A surface that mixes oily side chains with charged ones poses a double problem: a partner must cover the hydrocarbon without stranding the charges away from water. The site on the actinomycete regulatory protein RecX was such a surface, with leucine, valine and phenylalanine lying among arginines and aspartates. A 63-residue minibinder was varied against it, each round starting from the best design so far, the current lead. Every structure and binding outcome described here was computed, not measured.

Target sequence: MSGTPSSPSTPPGNSRGRRGDAPADPEAKAREACLRLLSASPRTRAQLADALRRRNIPDDVAERVLGRFTDVGLIDDEAFAQAWVQSRHTGRGLARRALAAELRHRGVADDTVNEAVESLDPAREEETARALVTRRLRATRGADPAKRMRRLVGMLARKGYPPGLSYRVVKEALAEEGADLDSVPDPQEPLD

Starting binder: MSEAKEIFERAKELAREMKEKGYPLSAIEKLAVLLVGAILKDEKPSEEERKIILEFLKFVYSQ

Structure prediction before any mutation:
């Protein structure tokens, strides 16, 4: 009988509880966790791997379970990234740079991130930038033109729009605002 | 899509029979993966197919 710190247990039950903090039947626990998380929302492989690690699932077991869910199409980082780009652009107006950062933060591989953000039509991205500016244009009317430019360009920058596009869109929106005001007839001159 | 749901309901019955005959979960799971692949023909599942696959795997693992 050895005097090692990890003393052997009785021969018939020697595997019970001696292998660290892994759960009893870690594969079943991993499957249940993945099913619960995936039922709530789509997840990246990395998000599920982190969730399994937090549940003390050994890495080899986690990779086996994640592989099976990938094989059946329930884990699909390409589909996740494509859906994320469309959803966050539509819902929050994020441009490609911001969308890429969010996807990388969620553990999506660089090639998959790049393909997903390239799927966003540049014309649609510009149209969104114009809509964001238009919605905020009136709220900036109290400021001088330079301050309005800084506020609106800053808003687009925080959403990931490139500086050149941001300046052009804001400049055009302010010019259109002035043209619209000039097109209204002077109310003191009646028309025949 | 309704055809896929009917196929998966029959797959549930097969999984139940395999369990009753003493097949291990690993064998039932491998069959489940093969059936999903055959039904989807290696294409990505639609949102509705994804829900059906989730329910099927929940059934397989709840036995």
């Amino acid at each position: 009988m050895s005097g090692t710190p990890s003393s052997p247990s009785t021969p018939p039950g020697n595997s019970r509880g001696r292998r660290g903090d892994a759960p009893a039947d870690p594969e079943a626990k991993a499957r249940e966790a993945c099913l619960r998380l995936l039922s709530a929302s789509p997840r990246t492989r990395a998000q599920l791997a982190d969730a399994l690690r937090r549940r003390n699932i050994p890495d080899d077991v986690a990779e086996r379970v994640l592989g099976r869910f990938t094989d059946v199409g329930l884990i699909d980082d390409e589909a996740f990234a494509q859906a994320w780009v469309q959803s966050r652009h539509t819902g929050r107006g994020l441009a490609r740079r911001a969308l890429a950062a969010e996807l990388r933060h969620r553990g999506v591989a660089d090639d998959t991130v790049n393909e997903a953000v390239e799927s966003l039509d540049p014309a649609r991205e510009e149209e969104t930038a114009r809509a964001l500016v238009t919605r905020r244009l009136r709220a900036t009317r109290g400021a001088d033109p330079a301050k309005r430019m800084r506020r609106l360009v800053g808003m687009l920058a925080r959403k990931g729009y490139p500086p050149g596009l941001s300046y052009r869109v804001v400049k055009e929106a302010l010019a259109e605002e002035g043209a619209d005001l000039d097109s209204v007839p002077d109310p003191q001159e009646p028309l025949d | 899509m309704s055809e896929a749901k009917e196929i998966f309901e029959r797959a549930k019955e097969l999984a139940r029979e395999m369990k009753e005959k003493g097949y291990p979960l690993s064998a039932i799971e491998k069959l489940a993966v093969l059936l999903v692949g055959a039904i989807l023909k290696d294409e990505k599942p639609s949102e509705e197919e994804r829900k059906i696959i989730l329910e099927f795997l929940k059934f397989v693992y709840s036995q």

Round 1 introduced K44V/R50F. The binder's loop residue Lys44 had formed salt bridges with target Asp76 and Glu78, and Arg50, in helix 3, had rested on target Leu74. The variant's predicted engagement with the target faded sharply. No reliable bound arrangement emerged, so the effects of removing the two charges could not be separated.

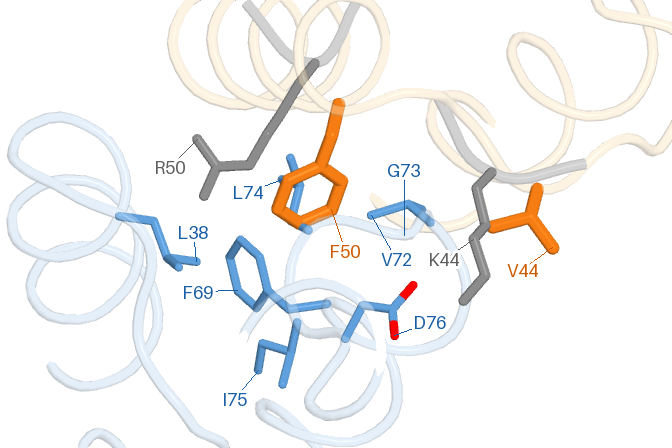
K44V/R50F laid onto the earlier pose near target Leu74 and Asp76, with old side chains gray, new ones orange and target residues blue. Only one of the repeated predictions is pictured each time, with dashes for its possible hydrogen bonds; some don't hold up in repeat predictions, and the text doesn't count them.

Round 2 tried V36A/K44Y, replacing Val36, which touched target Val72 from helix 2, and the salt-bridging Lys44. This binder was predicted to stick far better than the starting design and became the current lead. Ala36 still met Val72, Tyr44 lay against target Ala79, and binder Arg50 shifted from target Leu74 to Pro42. Ring packing may have been worth more than exposed salt bridges, though either substitution could have supplied the gain.

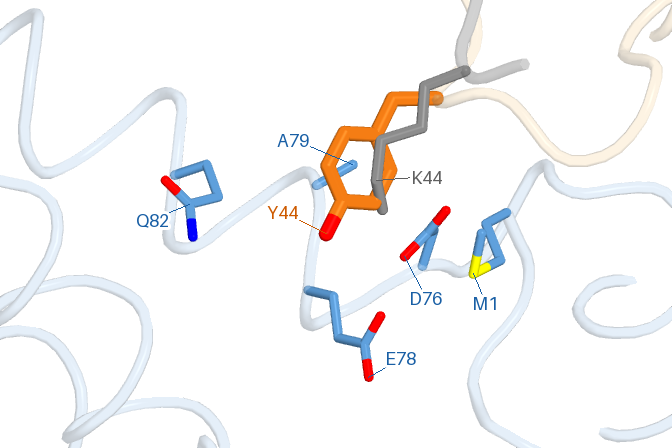
K44Y beside target Asp76, Glu78 and Ala79.

Round 3 placed L25Y/V33M in helix 2, where Leu25 had grazed target Arg31 and Val33 had touched target Asp71. With these substitutions, the complex was expected to be much less stable. The binder found no dependable position, perhaps because this helix face lacked room for larger side chains.

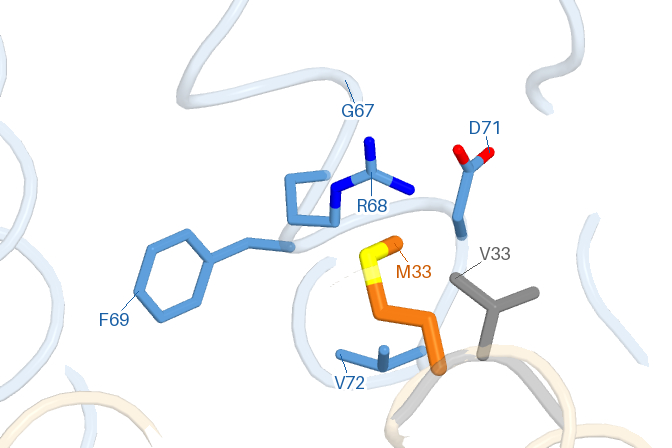
V33M overlaid on the earlier pose near target Asp71 and Val72.

Round 4 made P45N at a loop proline that only brushed target Gly73. The prediction placed it far below the current lead. No convincing complex formed. So faint a contact hardly explained the loss, but proline restricts the backbone and may have held the loop in shape.

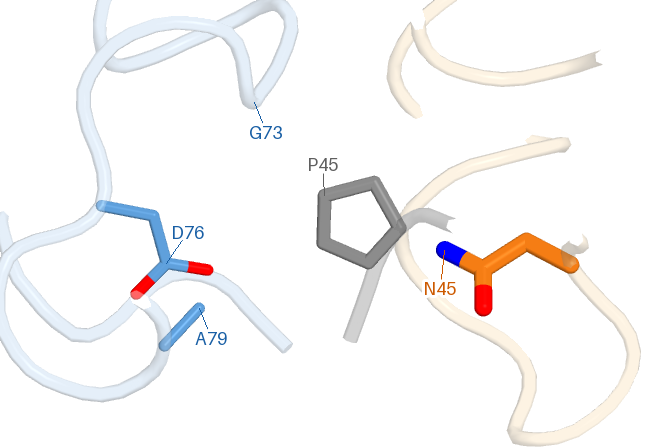
P45N overlaid on the earlier pose near target Gly73 and Asp76.

Round 5 tested L57Y in helix 3, where Leu57 had sat against target Leu35 and Phe69. The variant was predicted to bind much worse. It could not be placed with confidence, suggesting that a large ring fitted poorly into space suited to leucine.

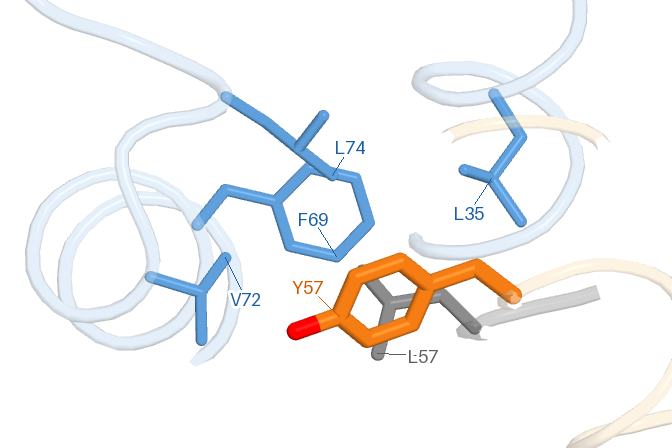
L57Y among target Leu35, Phe69, Val72 and Leu74.

Round 6 used V33A to trim the helix 2 valine lying on target Asp71. The modelled complex seemed more tightly bound, and the substitution was kept. Ala33 retained that contact, while binder Tyr44 reached target Asp76 and binder Arg50 regained target Leu74, although binder Glu29 lost its salt bridge to target Arg68. The smaller side chain probably let the binder settle more comfortably.

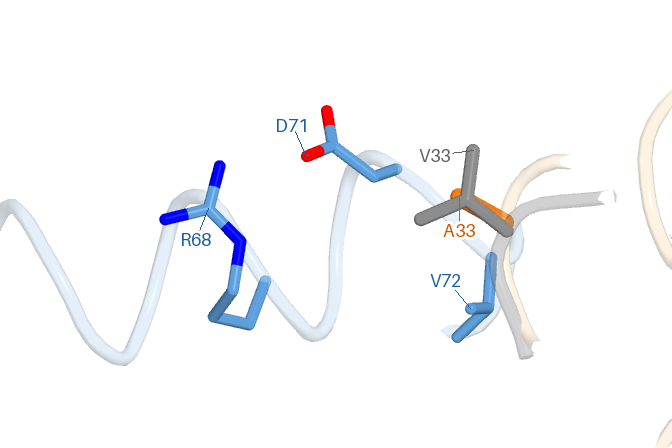
V33A beside target Arg68, Asp71 and Val72.

Round 7 brought A36K/R50S. Ala36 had touched target Val72, while Arg50 had hydrogen-bonded to the target backbone at Leu38 and Ser41 and leaned on Pro42 and Leu74. Predicted engagement fell steeply, leaving no trustworthy arrangement. Serine was probably too short for those bonds, and lysine may have suited the nonpolar Val72 poorly.

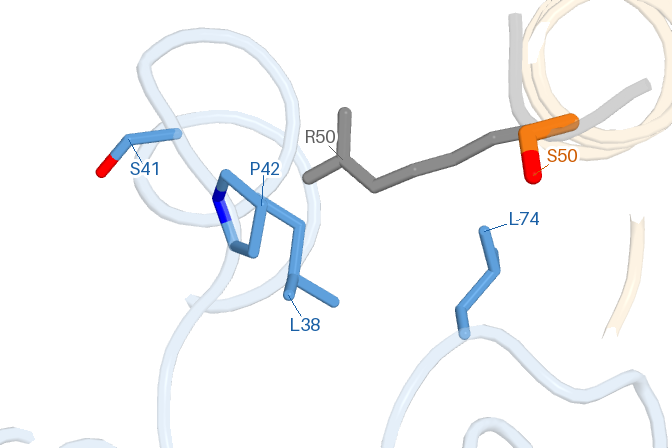
R50S overlaid on the earlier pose near target Leu38, Ser41 and Pro42.

Round 8 exchanged two tyrosines through Y44F/Y61L. Tyr44 had contacted target Asp76 and Ala79, and Tyr61, in helix 3, had covered target Arg31 and Leu35. This binder was predicted to stick far worse than the current lead. Without a credible complex, the lost hydroxyl at 44 and the lost ring at 61 both remained possible causes.

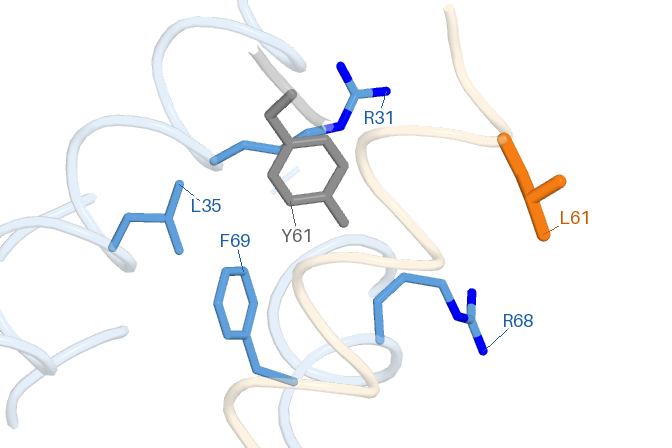
Y61L overlaid on the earlier pose near target Arg31 and Leu35.

Round 9 applied A32I/R50I to Ala32, which skimmed target Val72 from helix 2, and Arg50, which bonded to the target backbone. The resulting complex was expected to be far less stable, and its geometry was unresolved. An isoleucine side chain cannot donate hydrogen bonds, a plausible cost at 50, though bulk at 32 may also have mattered.

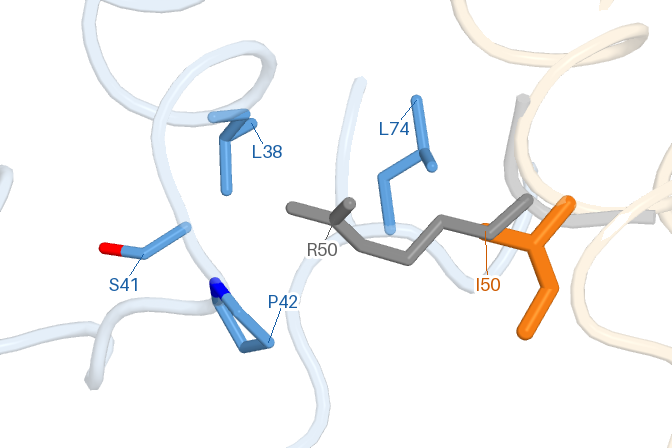
R50I overlaid on the earlier pose near target Leu38, Ser41 and Leu74.

Round 10 combined Y44V/L57F, altering the tyrosine on target Asp76 and Ala79 and the leucine on target Phe69. The calculation put it far below the current lead, with no well-defined placement. This echoed the earlier ring at 57, but shrinking residue 44 could equally have contributed.

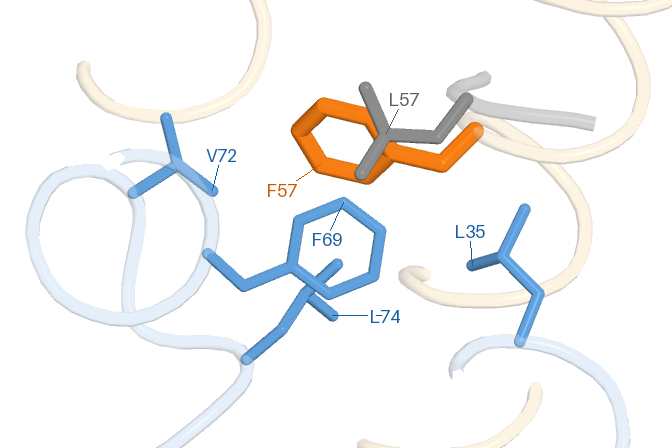
L57F among target Leu35, Phe69, Val72 and Leu74.

Round 11 returned to helix 2 with L25M/A33P, where Leu25 had brushed target Arg31 and Ala33 had met target Asp71. Binding was predicted to be much worse. Met25 made no lasting contact, Pro33 lay on target Val72, and binder Glu29 recovered its salt bridge to target Arg68. Proline lacks a backbone amide hydrogen and may have distorted the helix.

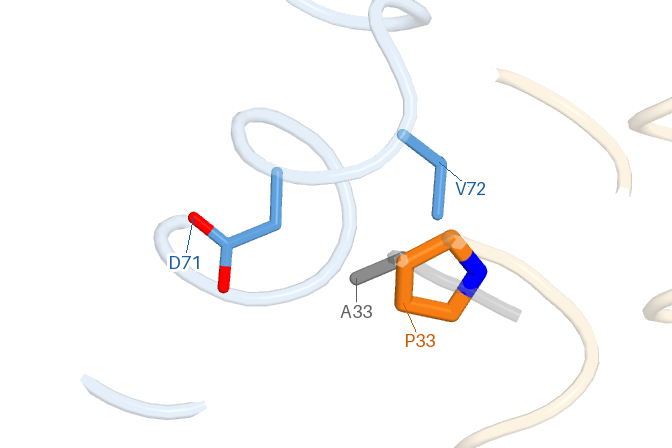
A33P beside target Asp71 and Val72.

Round 12 made A36I/Y44K, changing the alanine on target Val72 and the tyrosine on target Asp76 and Ala79. The modelled complex seemed far more loosely bound. Ile36 still touched Val72, but Lys44 scarcely reached the tyrosine's partners, and binder Ala33, Arg50 and Ile53 lost packing. Extra bulk at 36 may have propped the surfaces apart, compounding the loss of the ring.

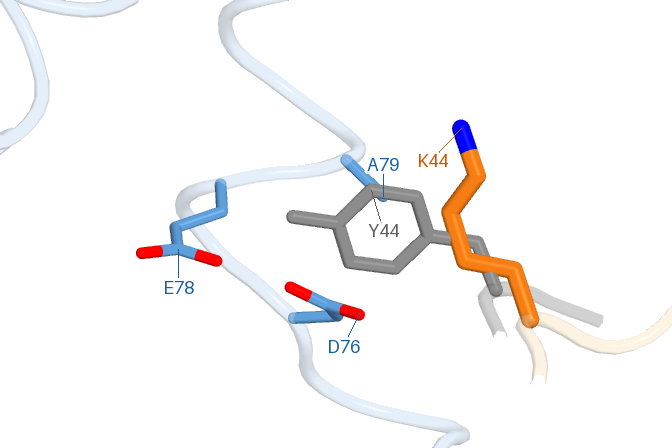
Y44K beside target Asp76, Glu78 and Ala79.

Round 13 tried Y44K/L54K, replacing the same tyrosine along with Leu54, which rested on target Leu38 and Leu74 from helix 3. Predicted engagement dropped greatly, and no reliable complex appeared. Burying a charge among leucines was probably costly, although Y44K may have shared the blame.

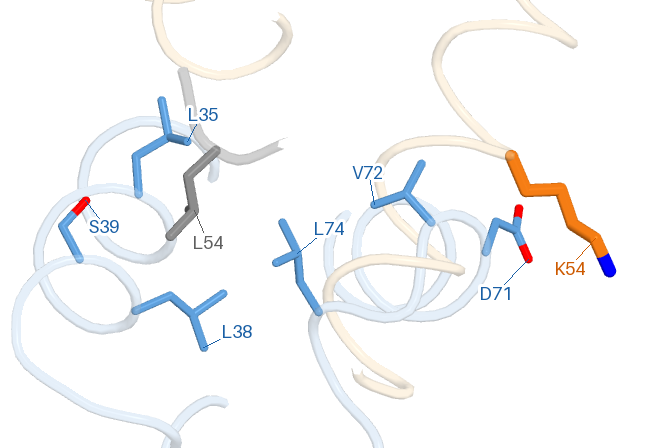
L54K overlaid on the earlier pose near target Leu35, Leu38 and Leu74.

Round 14 introduced E3K/Y61W. Glu3, in helix 1, had no persistent target contact, whereas Tyr61 lay on target Arg31 and Leu35. This binder was predicted to stick better, and both substitutions were carried forward. Trp61 kept those partners and added target Phe69, which binder Leu54 now also touched. Binder Tyr44 traded target Asp76 for Phe80, and binder Lys58 lost a hydrogen bond to target Ser39. Since Lys3 made no steady contact, the broader indole ring was the likelier cause, though it was never tested alone.

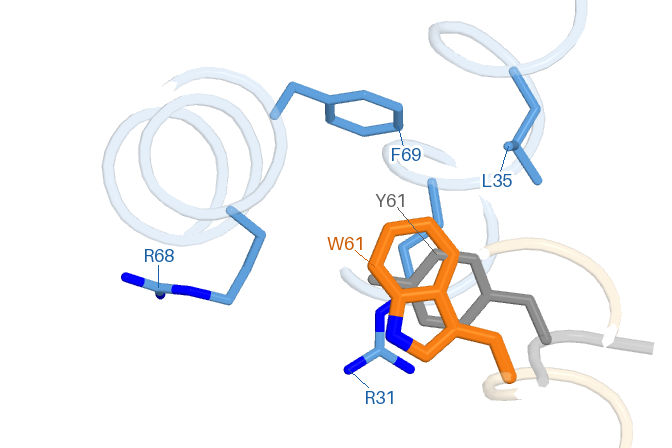
Y61W beside target Arg31, Leu35 and Phe69.

Round 15 tested R50K. Arg50 by then hydrogen-bonded to the target backbone at Leu38 and Ser39 and touched Ser41, Pro42 and Leu74. With lysine, the complex was expected to be less stable. Lys50 kept only the bond to Leu38 and the contact with Leu74. Because the charge was unchanged, arginine's flat guanidinium group, with its several donors, was probably what mattered.

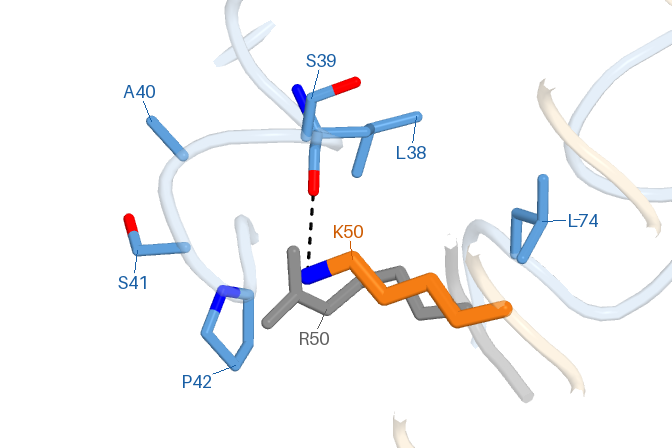
R50K beside target Leu38, Ser39, Pro42 and Leu74.

Round 16 shortened two leucines with L40V/L54A. Leu40, in helix 2, had grazed target Val72 and Gly73, while Leu54 had nestled among target Leu35, Leu38, Ser39, Phe69 and Leu74. The prediction placed the variant far below the current lead. Val40 had no steady partner and Ala54 made only glancing contacts, suggesting an unfilled hollow that new polar contacts elsewhere did not offset.

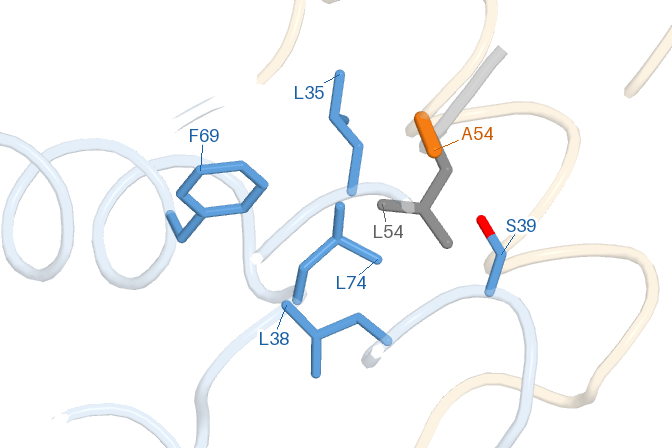
L54A among target Leu35, Leu38, Phe69 and Leu74.

Round 17 made P45V/W61V, replacing the proline that brushed target Gly73 and Leu74 and the tryptophan on target Arg31, Leu35 and Phe69. The variant was predicted to bind far worse and had no dependable placement. A looser loop, lost aromatic cover or both could have been responsible.

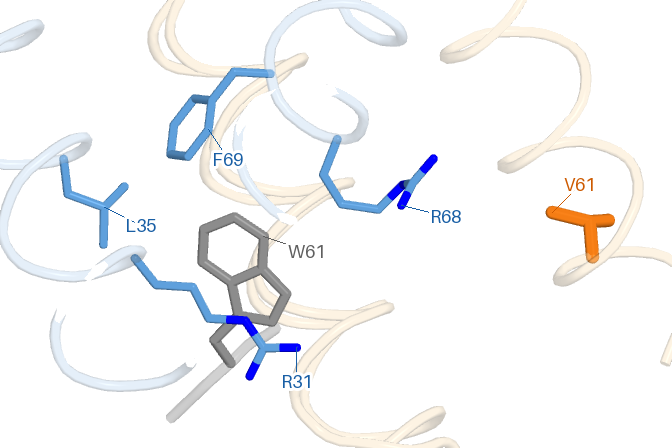
W61V overlaid on the earlier pose near target Arg31, Leu35 and Phe69.

Round 18 tried E29W/Y44F. Glu29, in helix 2, had formed a salt bridge with target Arg31 and touched Arg68, while Tyr44 had lain on target Pro42, Ala79 and Phe80. The modelled complex seemed much more loosely bound. Trp29 met target Arg68 and Val72, and Phe44 kept the tyrosine's partners and added target Ala83, but binder Leu54 lost target Phe69. The new packing apparently could not repay the missing salt bridge, the missing hydroxyl or both.

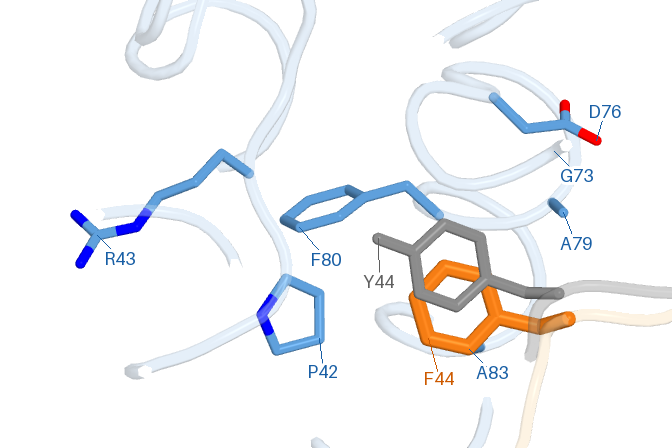
Y44F beside target Pro42, Ala79, Phe80 and Ala83.

The best design came from round 14, carried E3K/V33A/V36A/K44Y/Y61W, and was predicted to bind far better than the start, with a confidently modelled interface.

Final binder: MSKAKEIFERAKELAREMKEKGYPLSAIEKLAALLAGAILKDEYPSEEERKIILEFLKFVWSQ

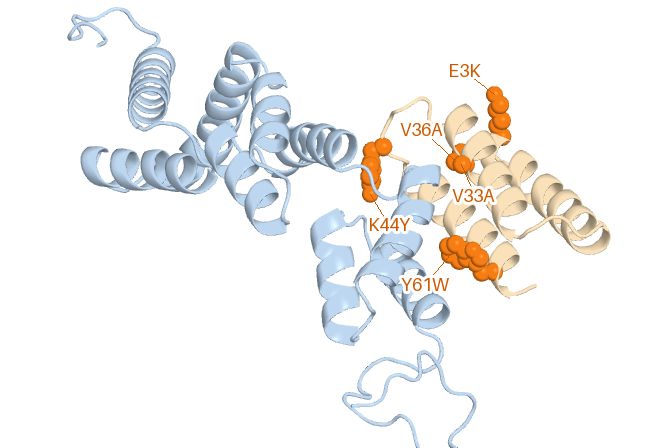
The final complex, with the target pale blue, the binder pale orange and the side chains changed by E3K/V33A/V36A/K44Y/Y61W as orange spheres.

The predictions favored a nonpolar face on binder helix 3, with Ile53, Leu54, Leu57 and the broad Trp61 covering target Leu35, Leu38, Phe69, Val72 and Leu74. Beside it, they preferred arginine to lysine at binder position 50, where it bonded to the target backbone. Helix 2 fared best with alanines at 33 and 36 against target Asp71 and Val72, and with Glu29 paired to target Arg31. The binder's loop fared best with Pro45 retained and Tyr44 lying on target Pro42, Ala79 and Phe80.

Single substitutions argued against asparagine at binder position 45 and tyrosine at 57. Paired substitutions, less decisive about cause, argued against bulk at 32, 33 or 36, proline at 33, a charged or tiny residue at 54, removal of the ring at 61, and replacement of Tyr44. Overall, the models favored small side chains where helix 2 approached the target, ample hydrocarbon over the oily patch, and polar groups with specific partners at its edge.